# Side-chain replacements in a nanobody against a Microbacteriaceae DNA-binding protein

The target is a DNA-binding protein from Microbacteriaceae, and the sequence used may represent a single domain of it.

Target sequence: MTTAILDAVQVSPFLTEAQAASRLGVVPKTLRNWRSARTGPPALRLGRSVRYHIEGLDGWALEQTAA

Starting nanobody (VHH): QVQLVESGGGLVQAGDSLRLSCAASGRTSRIVAMAWFRQAPGKEREFVAAIIWRLGITYYADSVRGRFTISKDNAKNTVNLRMNSLKSEDTAIYYCAALRYFDEDDPGSTSADDYWGQGTQVTVSS

Co-folded model of the target and the binder:
């Protein structure tokens, strides 16, 4: 069950923490700090795995430039 | 920028069933999970159920597992909570929430950036 869930997340438009960091031009630690502070792009944690859906990530990024 | 409207609350008898609905509108692409929380008089708000928006995976508080079912209707951007075998301890204001962060090991964790409905009262009489 857990493996099947992680496989589905990995083959969909969900990005790993490293992939999301690369897409935003930050290091993964920045994403971890934002999650700890309950801020930053929308994120899903399933066990030890953290995933970011591309639409949520990009939508959040656009909001950061709209000010 | 997400608006949530709950409906379906009311007064019922112990053992009855009730269905709550939560309609989401606005910028919903950044919602990670939809959840129901409840708050009884004099108590802290508590987690009831959640559904991961894009995956459909569901989570329940131990006190409602087996009695409540959370589901979503993608065509209408709505989340439903079917509550069966209601007990007096289920009496509370039920709040729909749209979560931008969800941790399956801490489903009751919330933040200031989450969106909330105004709540709907559920009263279960003996």
């Amino acid at each position: 069950m857990t493996t099947a869930i992680l496989d589905a997340v990995q083959v969909s438009p969900f990005l790993t923490e490293a992939q999301a960091a690369s897409r935003l031009g930050v290091v993964p630690k920045t994403l971890r700090n934002w999650r700890s502070a309950r801020t930053g792009p929308p994120a899903l944690r399933l066990g030890r795995s953290v995933r970011y859906h591309i639409e949520g990530l990009d939508g959040w990024a656009l909001e950061q430039t709209a000010a | 920028q997400v608006q949530l409207v709950e409906s379906g609350g009311g007064l019922v008898q112990a053992g009855d069933s009730l269905r709550l609905s939560c309609a989401a509108s606005g910028r919903t692409s950044r919602i990670v999970a939809m959840a129901w929380f409840r708050q009884a008089p004099g108590k802290e708000r508590e987690f009831v159920a959640a559904i991961i928006w894009r995956l459909g995976i569901t989570y329940y508080a131990d006190s409602v597992r087996g009695r409540f079912t959370i589901s979503k209707d993608n065509a209408k951007n709505t989340v439903n909570l079917r509550m069966n075998s209601l007990k007096s301890e289920d009496t509370a204001i039920y709040y729909c929430a749209a979560l931008r962060y969800f941790d399956e090991d801490d489903p009751g964790s919330t933040s200031a950036d989450d969106y909330w409905g105004q709540g709907t009262q559920v009263t279960v009489s003996s």

The site centres on a target strand running from Ala43 to Leu46. Around it lie loop residues, including Phe14, His53 and the stretch from Arg38 to Pro42, and a helix bearing Glu55, Gly59, Trp60 and Glu63. Residues are numbered sequentially along each chain, not by an antibody scheme.

All structures and effects on binding described here are computed predictions, not laboratory measurements. Each mutant is built on, and compared with, the working design, meaning the highest-ranked nanobody up to that point. Replacements are always in the nanobody.

## Leu55Thr/Tyr101Gln

The Leu55Thr/Tyr101Gln mutant ranks far lower than the starting design. In CDR2, Thr55 still meets target Phe14. In CDR3, Tyr101 lies against target Arg35, Arg38 and Ala43, whereas glutamine keeps only Arg38 and adds a hydrogen bond to the target's Thr39 backbone. Both replacements give up hydrophobic surface, and either may be responsible.

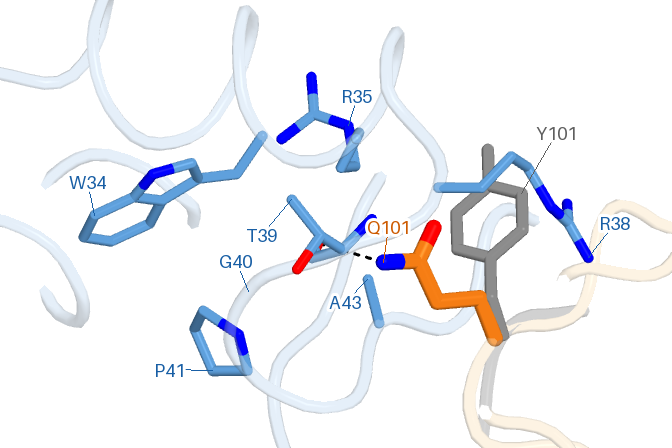
Tyr101Gln near target Arg35, Arg38, Thr39 and Ala43, with the old side chain in gray, the new one in orange and target residues in blue. Throughout, dashed lines are the polar contacts of just the one model drawn; the discussion ignores those that don't recur across predictions.

## Tyr59Ile/Ser109Trp

With Tyr59Ile/Ser109Trp, the nanobody ranks far lower. Originally, CDR2 Tyr59 grazes target Leu46 and CDR3 Ser109 hydrogen-bonds to target Arg38. The mutant cannot be placed reliably on the target, so no new contacts are available to explain the drop.

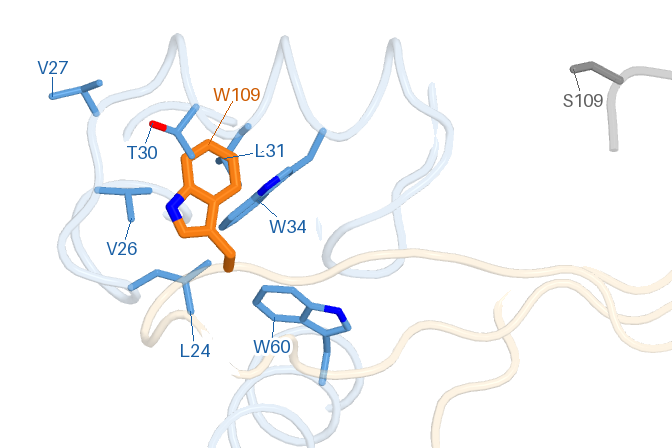
Ser109Trp laid onto the earlier design's pose, with target Leu24, Leu31, Trp34 and Trp60.

## Ser109Tyr

Ser109Tyr leaves the ranking essentially unchanged. The ring rests against target Arg38 in place of serine's hydrogen bond, and nanobody Asp103 loses its salt bridge to target Arg45. Position 109 thus appears to tolerate at least one aromatic residue, but Ser109 stays.

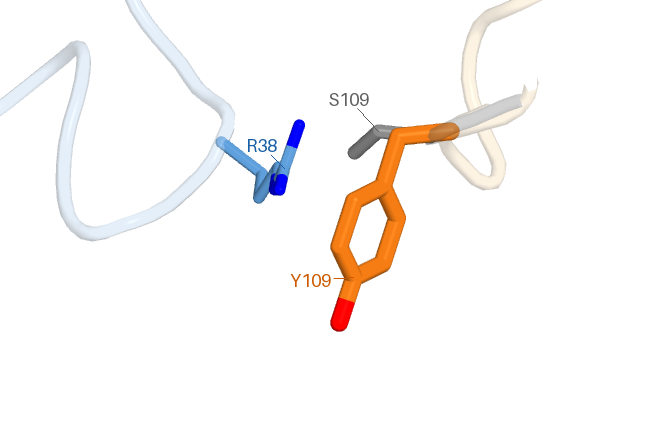
Ser109Tyr beside target Arg38.

## Glu104Leu

Glu104Leu ranks far lower. In CDR3, Glu104 pairs backbone to backbone with target Arg45, contacts target Leu46 and hydrogen-bonds to the target's Gly47 backbone. With leucine, the predicted binding mode becomes uncertain. A purely hydrocarbon side chain cannot form hydrogen bonds, so a polar anchor at the end of the strand may have been lost.

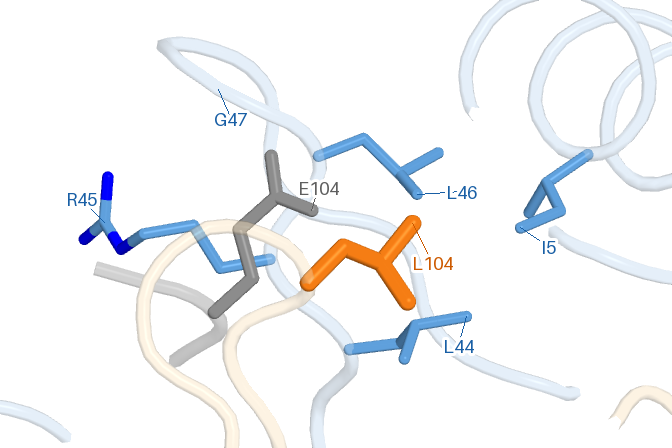
Glu104Leu with target Arg45, Leu46 and Gly47.

## Arg30Leu/Arg54Ala

Arg30Leu/Arg54Ala ranks about level with the working design and is not kept. In CDR1, Arg30 contacts target Pro42 and Gly59 and forms a salt bridge with Glu63; leucine instead meets target Gly59 and Trp60. In CDR2, Ala54 retains target Phe14 but loses the hydrogen bond to His53 and the salt bridge to Glu55. Either these polar contacts add little, or leucine's hydrophobic contact offsets their loss.

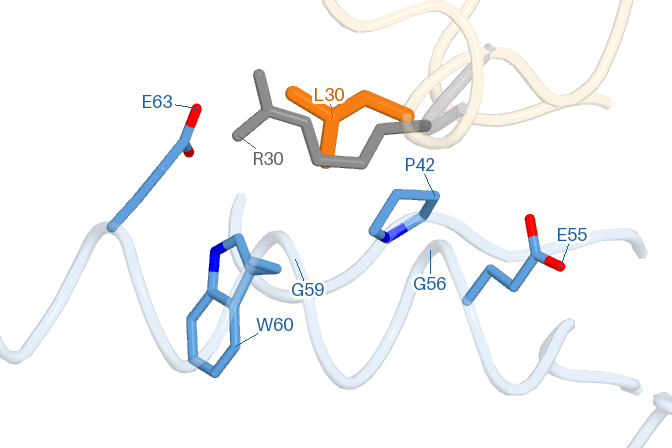
Arg30Leu with target Pro42, Gly59, Trp60 and Glu63.

## Arg54Asn

On its own, Arg54Asn ranks lower. Asparagine preserves the contacts with target Phe14 and His53, hydrogen bond included, but not the salt bridge to target Glu55. Nanobody Val32 also loses target Leu44, while nanobody Arg27 gains a salt bridge to target Glu63. The missing charge may matter, although alanine was tolerated here alongside Leu30.

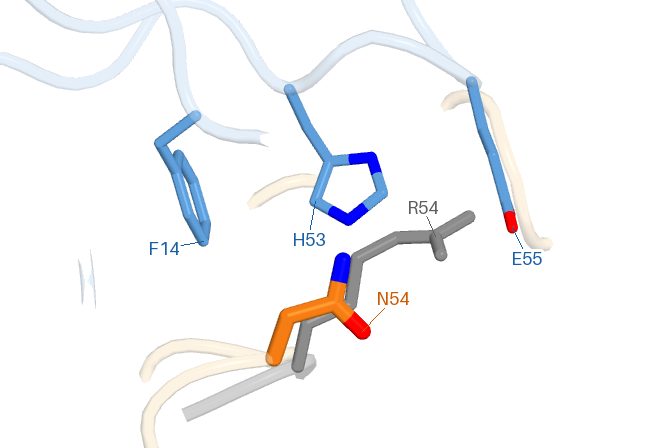
Arg54Asn with target Phe14, His53 and Glu55.

## Ile52Val/Tyr59Gly

The CDR2 pair Ile52Val/Tyr59Gly ranks lower. Val52 still reaches target Leu44, but glycine gives up tyrosine's marginal contact with target Leu46, which nanobody Ile57 now touches. Nanobody Arg54 loses target Phe14. Shrinking two side chains may loosen the loop's fit, though their separate effects are unknown.

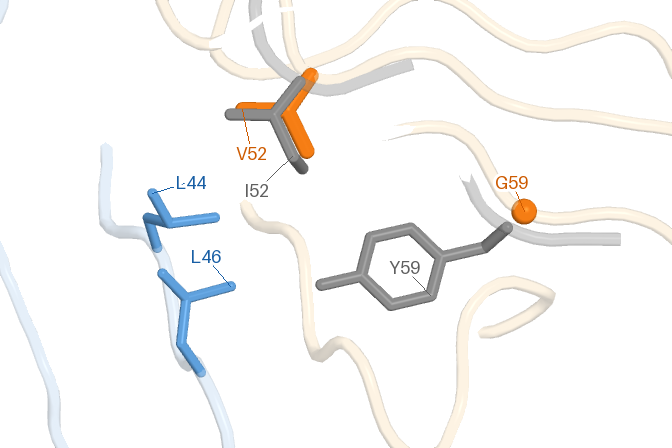
Ile52Val/Tyr59Gly with target Leu44 and Leu46.

## Ser29Phe/Asp103Glu

Ser29Phe/Asp103Glu makes no appreciable difference to the ranking and is set aside. CDR1 Ser29 only brushes the target helix, whereas phenylalanine covers its Gly56, Gly59 and Glu63. CDR3 Glu103 stays against target Arg45 without aspartate's salt bridge. The added helix contact may be worth little, or may balance a cost at position 103.

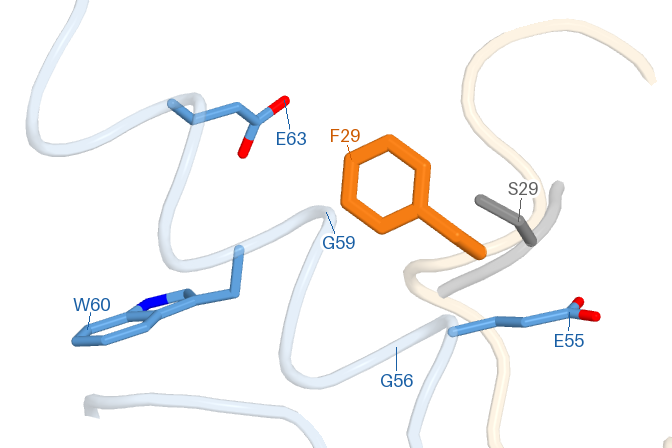
Ser29Phe with target Gly56, Gly59 and Glu63.

## Leu55Asn/Arg100Leu

The mutant carrying Leu55Asn/Arg100Leu ranks lower. Asn55 no longer holds target Phe14. In CDR3, Leu100 keeps the backbone hydrogen bond with target Ala43 but cannot form arginine's salt bridge to target Glu63. Nanobody Tyr101 also shifts from target Arg35 and Ala43 toward Thr39. Either the hydrophobic or the ionic loss could account for the decline.

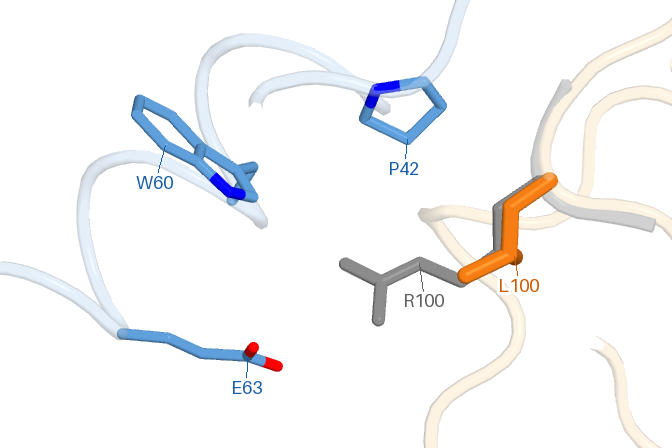
Arg100Leu with target Pro42, Trp60 and Glu63.

## Asp103His

Asp103His ranks far lower. Histidine still contacts target Arg45, but the salt bridge is gone, and nanobody Tyr101 moves from target Arg35 and Ala43 to Thr39 and Gly40. Earlier mutants lost this bridge without penalty while keeping an acidic residue here. Negative charge near the target's arginines may therefore matter more than the particular bridge.

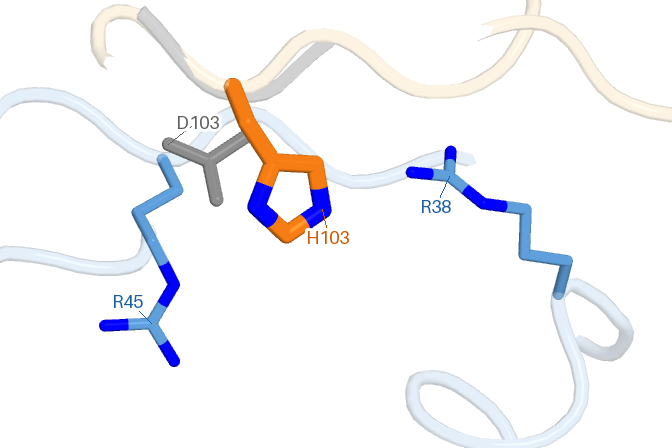
Asp103His with target Arg38 and Arg45.

## Arg30Ile/Phe102Trp

Arg30Ile/Phe102Trp ranks higher and becomes the working design. Ile30 retains only target Gly59 from arginine's contacts, while nanobody Arg27 moves against the helix and takes over the salt bridge to target Glu63. In CDR3, Trp102 reproduces phenylalanine's backbone hydrogen bonds with target Ala43 and Arg45 and its contact with Leu44. The CDR1 rearrangement is a plausible source of the gain, but this mutant does not separate the two replacements.

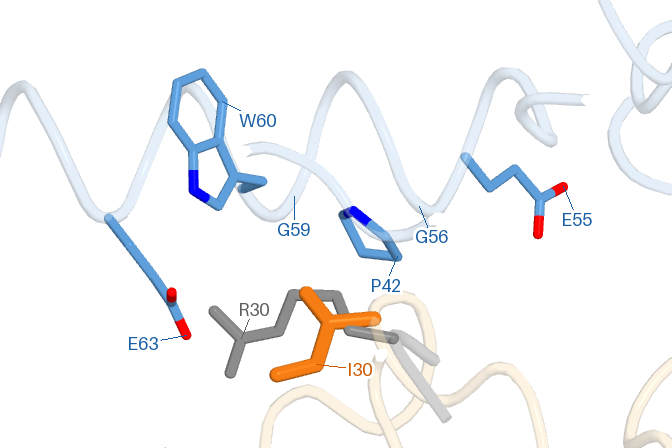
Arg30Ile with target Pro42, Gly59 and Glu63.

## Glu104Arg/Asp106Pro

The CDR3 mutant Glu104Arg/Asp106Pro ranks far lower. In the working design, Glu104 engages the target from Arg45 to Gly47, and Asp106 forms a salt bridge with target Arg38. No dependable placement emerges for the mutant. Reversing a charge beside a basic surface could be responsible, as could proline's constraint on the loop.

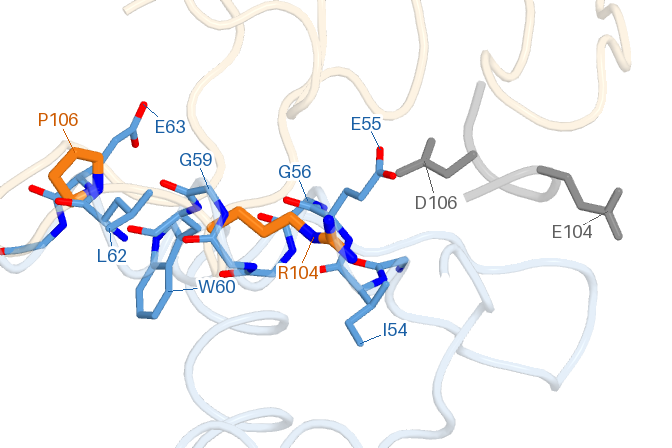
Glu104Arg/Asp106Pro laid onto the earlier design's pose, with target residues from His53 to Gln64.

## Tyr101Phe

Tyr101Phe ranks higher and is carried forward. In the design it replaces, Tyr101 contacts target Arg35 and Ala43 and hydrogen-bonds to Arg45. Phenylalanine keeps Ala43 and settles against target Arg38, Thr39 and Pro41, while nanobody Ile30 gains target Pro42. Removing the hydroxyl apparently lets the ring fit the proline-containing loop better, outweighing the lost hydrogen bond.

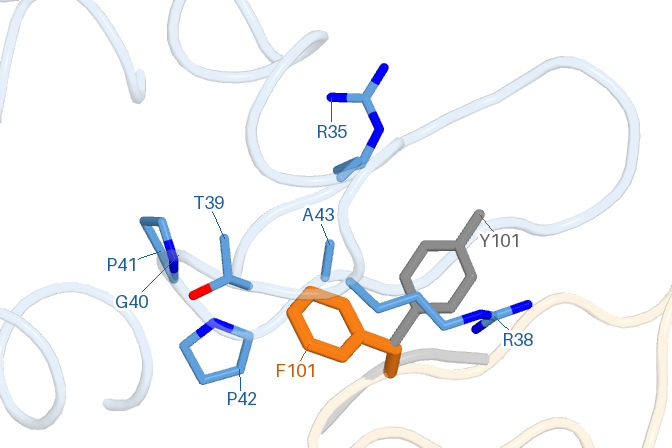
Tyr101Phe with target Arg38, Thr39, Pro41 and Ala43.

## Ile30Leu

For Ile30Leu, the ranking hardly moves, and isoleucine stays. Leucine adds target Trp60 to the existing contacts with Pro42 and Gly59. However, nanobody Arg27 no longer lies against target Glu63, and nanobody Ser29 loses a backbone hydrogen bond with target Gly56. These changes seem to cancel.

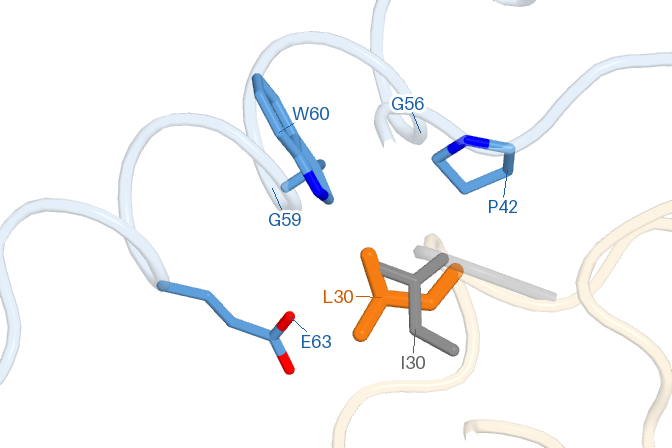
Ile30Leu with target Pro42, Gly59 and Trp60.

## Phe101Gly/Tyr115Asp

Phe101Gly/Tyr115Asp ranks far lower. Glycine abandons the ring's contacts with target Arg38, Thr39 and Pro41 and scarcely reaches Ala43. In CDR3, Tyr115 skims target Glu63, whereas aspartate makes no lasting contact. Losing the ring at position 101 is the likelier cause, although a new negative charge near target Glu63 could contribute.

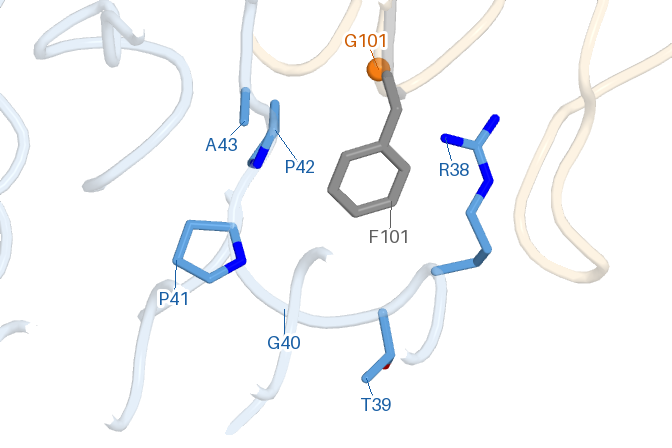
Phe101Gly with the target segment from Arg38 to Ala43.

## Trp102Phe

The reversion Trp102Phe ranks about the same, and tryptophan is retained. Both residues hydrogen-bond through the backbone to target Ala43 and Arg45 and rest on Leu44. Nanobody Asp103 and Asp106 lose their salt bridges to target Arg45 and Arg38, respectively, without evident cost. Either ring seems adequate, which suggests that Arg30Ile supplied more of the earlier paired gain.

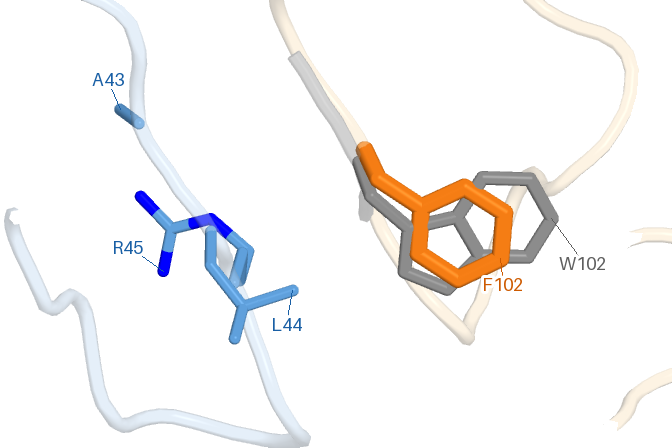
Trp102Phe with target Ala43, Leu44 and Arg45.

## Ile30Leu/Tyr115Arg

Combined, Ile30Leu/Tyr115Arg ranks higher and becomes the working design. Leu30 again adds target Trp60, with the same losses at nanobody Arg27 and Ser29. Because Ile30Leu alone was neutral in this background, the gain points to Arg115, by itself or together with leucine. Contacts do not explain it, since arginine gives up tyrosine's slight touch on target Glu63 and forms no persistent interaction. Longer-range attraction to the acidic helix is one possibility.

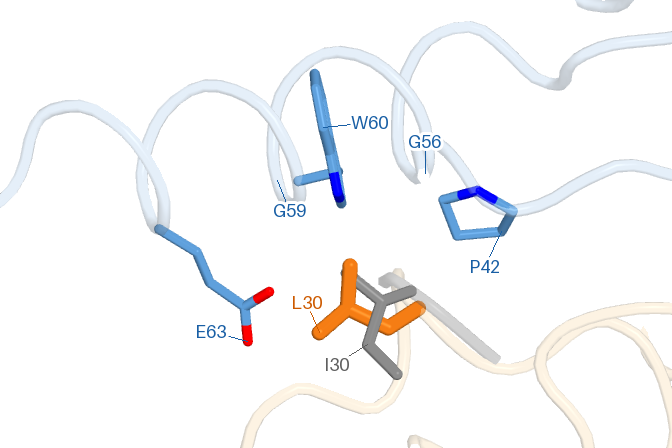
Ile30Leu with target Pro42, Gly59, Trp60 and Glu63.

## Val32Thr/Asp106Glu

Val32Thr/Asp106Glu ranks on a par with the working design and is not adopted. CDR1 Val32 touches target Pro42, Ala43 and Leu44, while the similarly shaped but polar threonine keeps only Leu44. Asp106 has no stable partner in this design, and glutamate only just reaches target Arg38. Both positions appear to accept conservative changes, at least together.

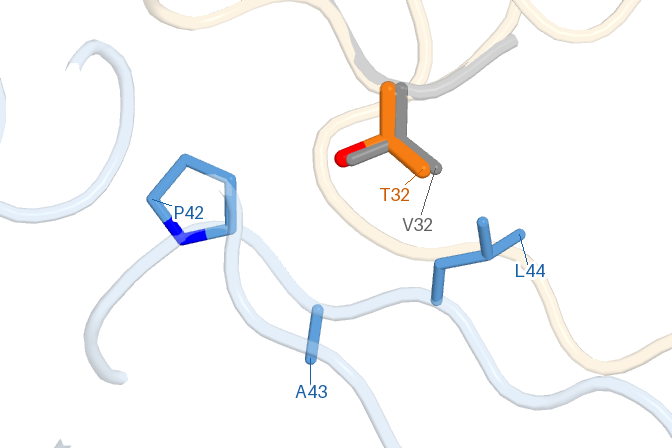
Val32Thr with target Pro42, Ala43 and Leu44.

## Arg54Asn/Phe101Trp

With Arg54Asn/Phe101Trp, the design ranks lower. Asn54 contacts target Phe14 and His53 but lacks arginine's hydrogen bond to His53 and salt bridge to Glu55. Trp101 leaves target Arg38, Thr39, Pro41 and Pro42, lying instead against Arg35, Ala43 and Arg45. The larger ring may fit the loop poorly, but Arg54Asn already lowered the ranking alone, so tryptophan's share is uncertain.

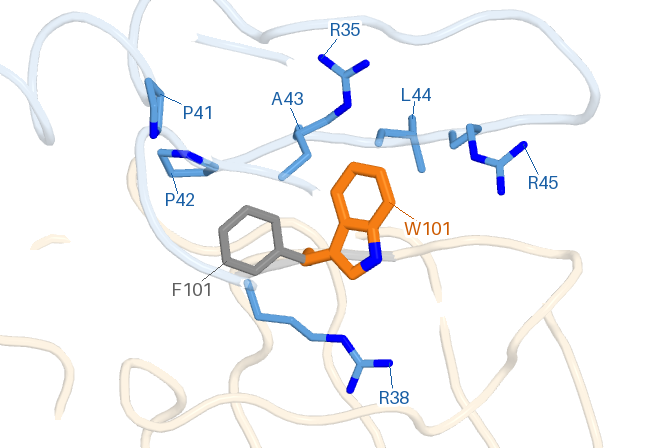
Phe101Trp with target Arg35, Pro41, Ala43 and Arg45.

## The resulting complex

The best design overall differs from the start by Arg30Leu/Tyr101Phe/Phe102Trp/Tyr115Arg. It ranks far higher than the starting nanobody, and its interface is predicted with confidence.

Final sequence: QVQLVESGGGLVQAGDSLRLSCAASGRTSLIVAMAWFRQAPGKEREFVAAIIWRLGITYYADSVRGRFTISKDNAKNTVNLRMNSLKSEDTAIYYCAALRFWDEDDPGSTSADDRWGQGTQVTVSS

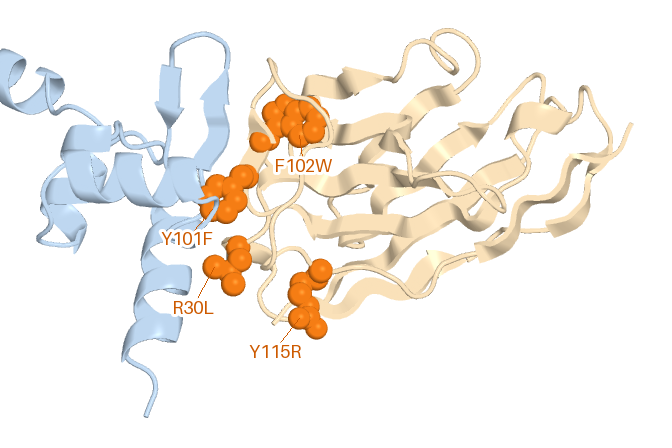
The whole final complex, with the target in pale blue, the nanobody in pale orange and side chains that differ from the start as orange spheres.

## What the target asks of a binder

The predictions favor a CDR3 that runs along the target strand, with the backbones of nanobody residues 100, 102 and 104 hydrogen-bonded to target Ala43 and Arg45. Within this stretch, they favor phenylalanine at 101 against the target's Arg38–Pro42 loop, phenylalanine or tryptophan at 102 over target Leu44, an acidic residue at 103 beside target Arg45, and glutamate at 104 near target Gly47.

Around that core, leucine or isoleucine at nanobody position 30 suits the patch at target Pro42 and Gly59. Arg54 and Arg100 complement target Glu55 and Glu63, and Ile52 and Leu55 cover target Leu44 and Phe14, although the evidence for these four comes mostly from paired replacements. Arg115 is favored alongside Leu30 despite lacking a direct partner.

The clearest replacements to avoid are leucine at 104, histidine at 103 and asparagine at 54, each of which ranks lower alone. Mutants that remove the ring at 101, make position 55 polar or replace Tyr59 also rank lower, though always with a second change present.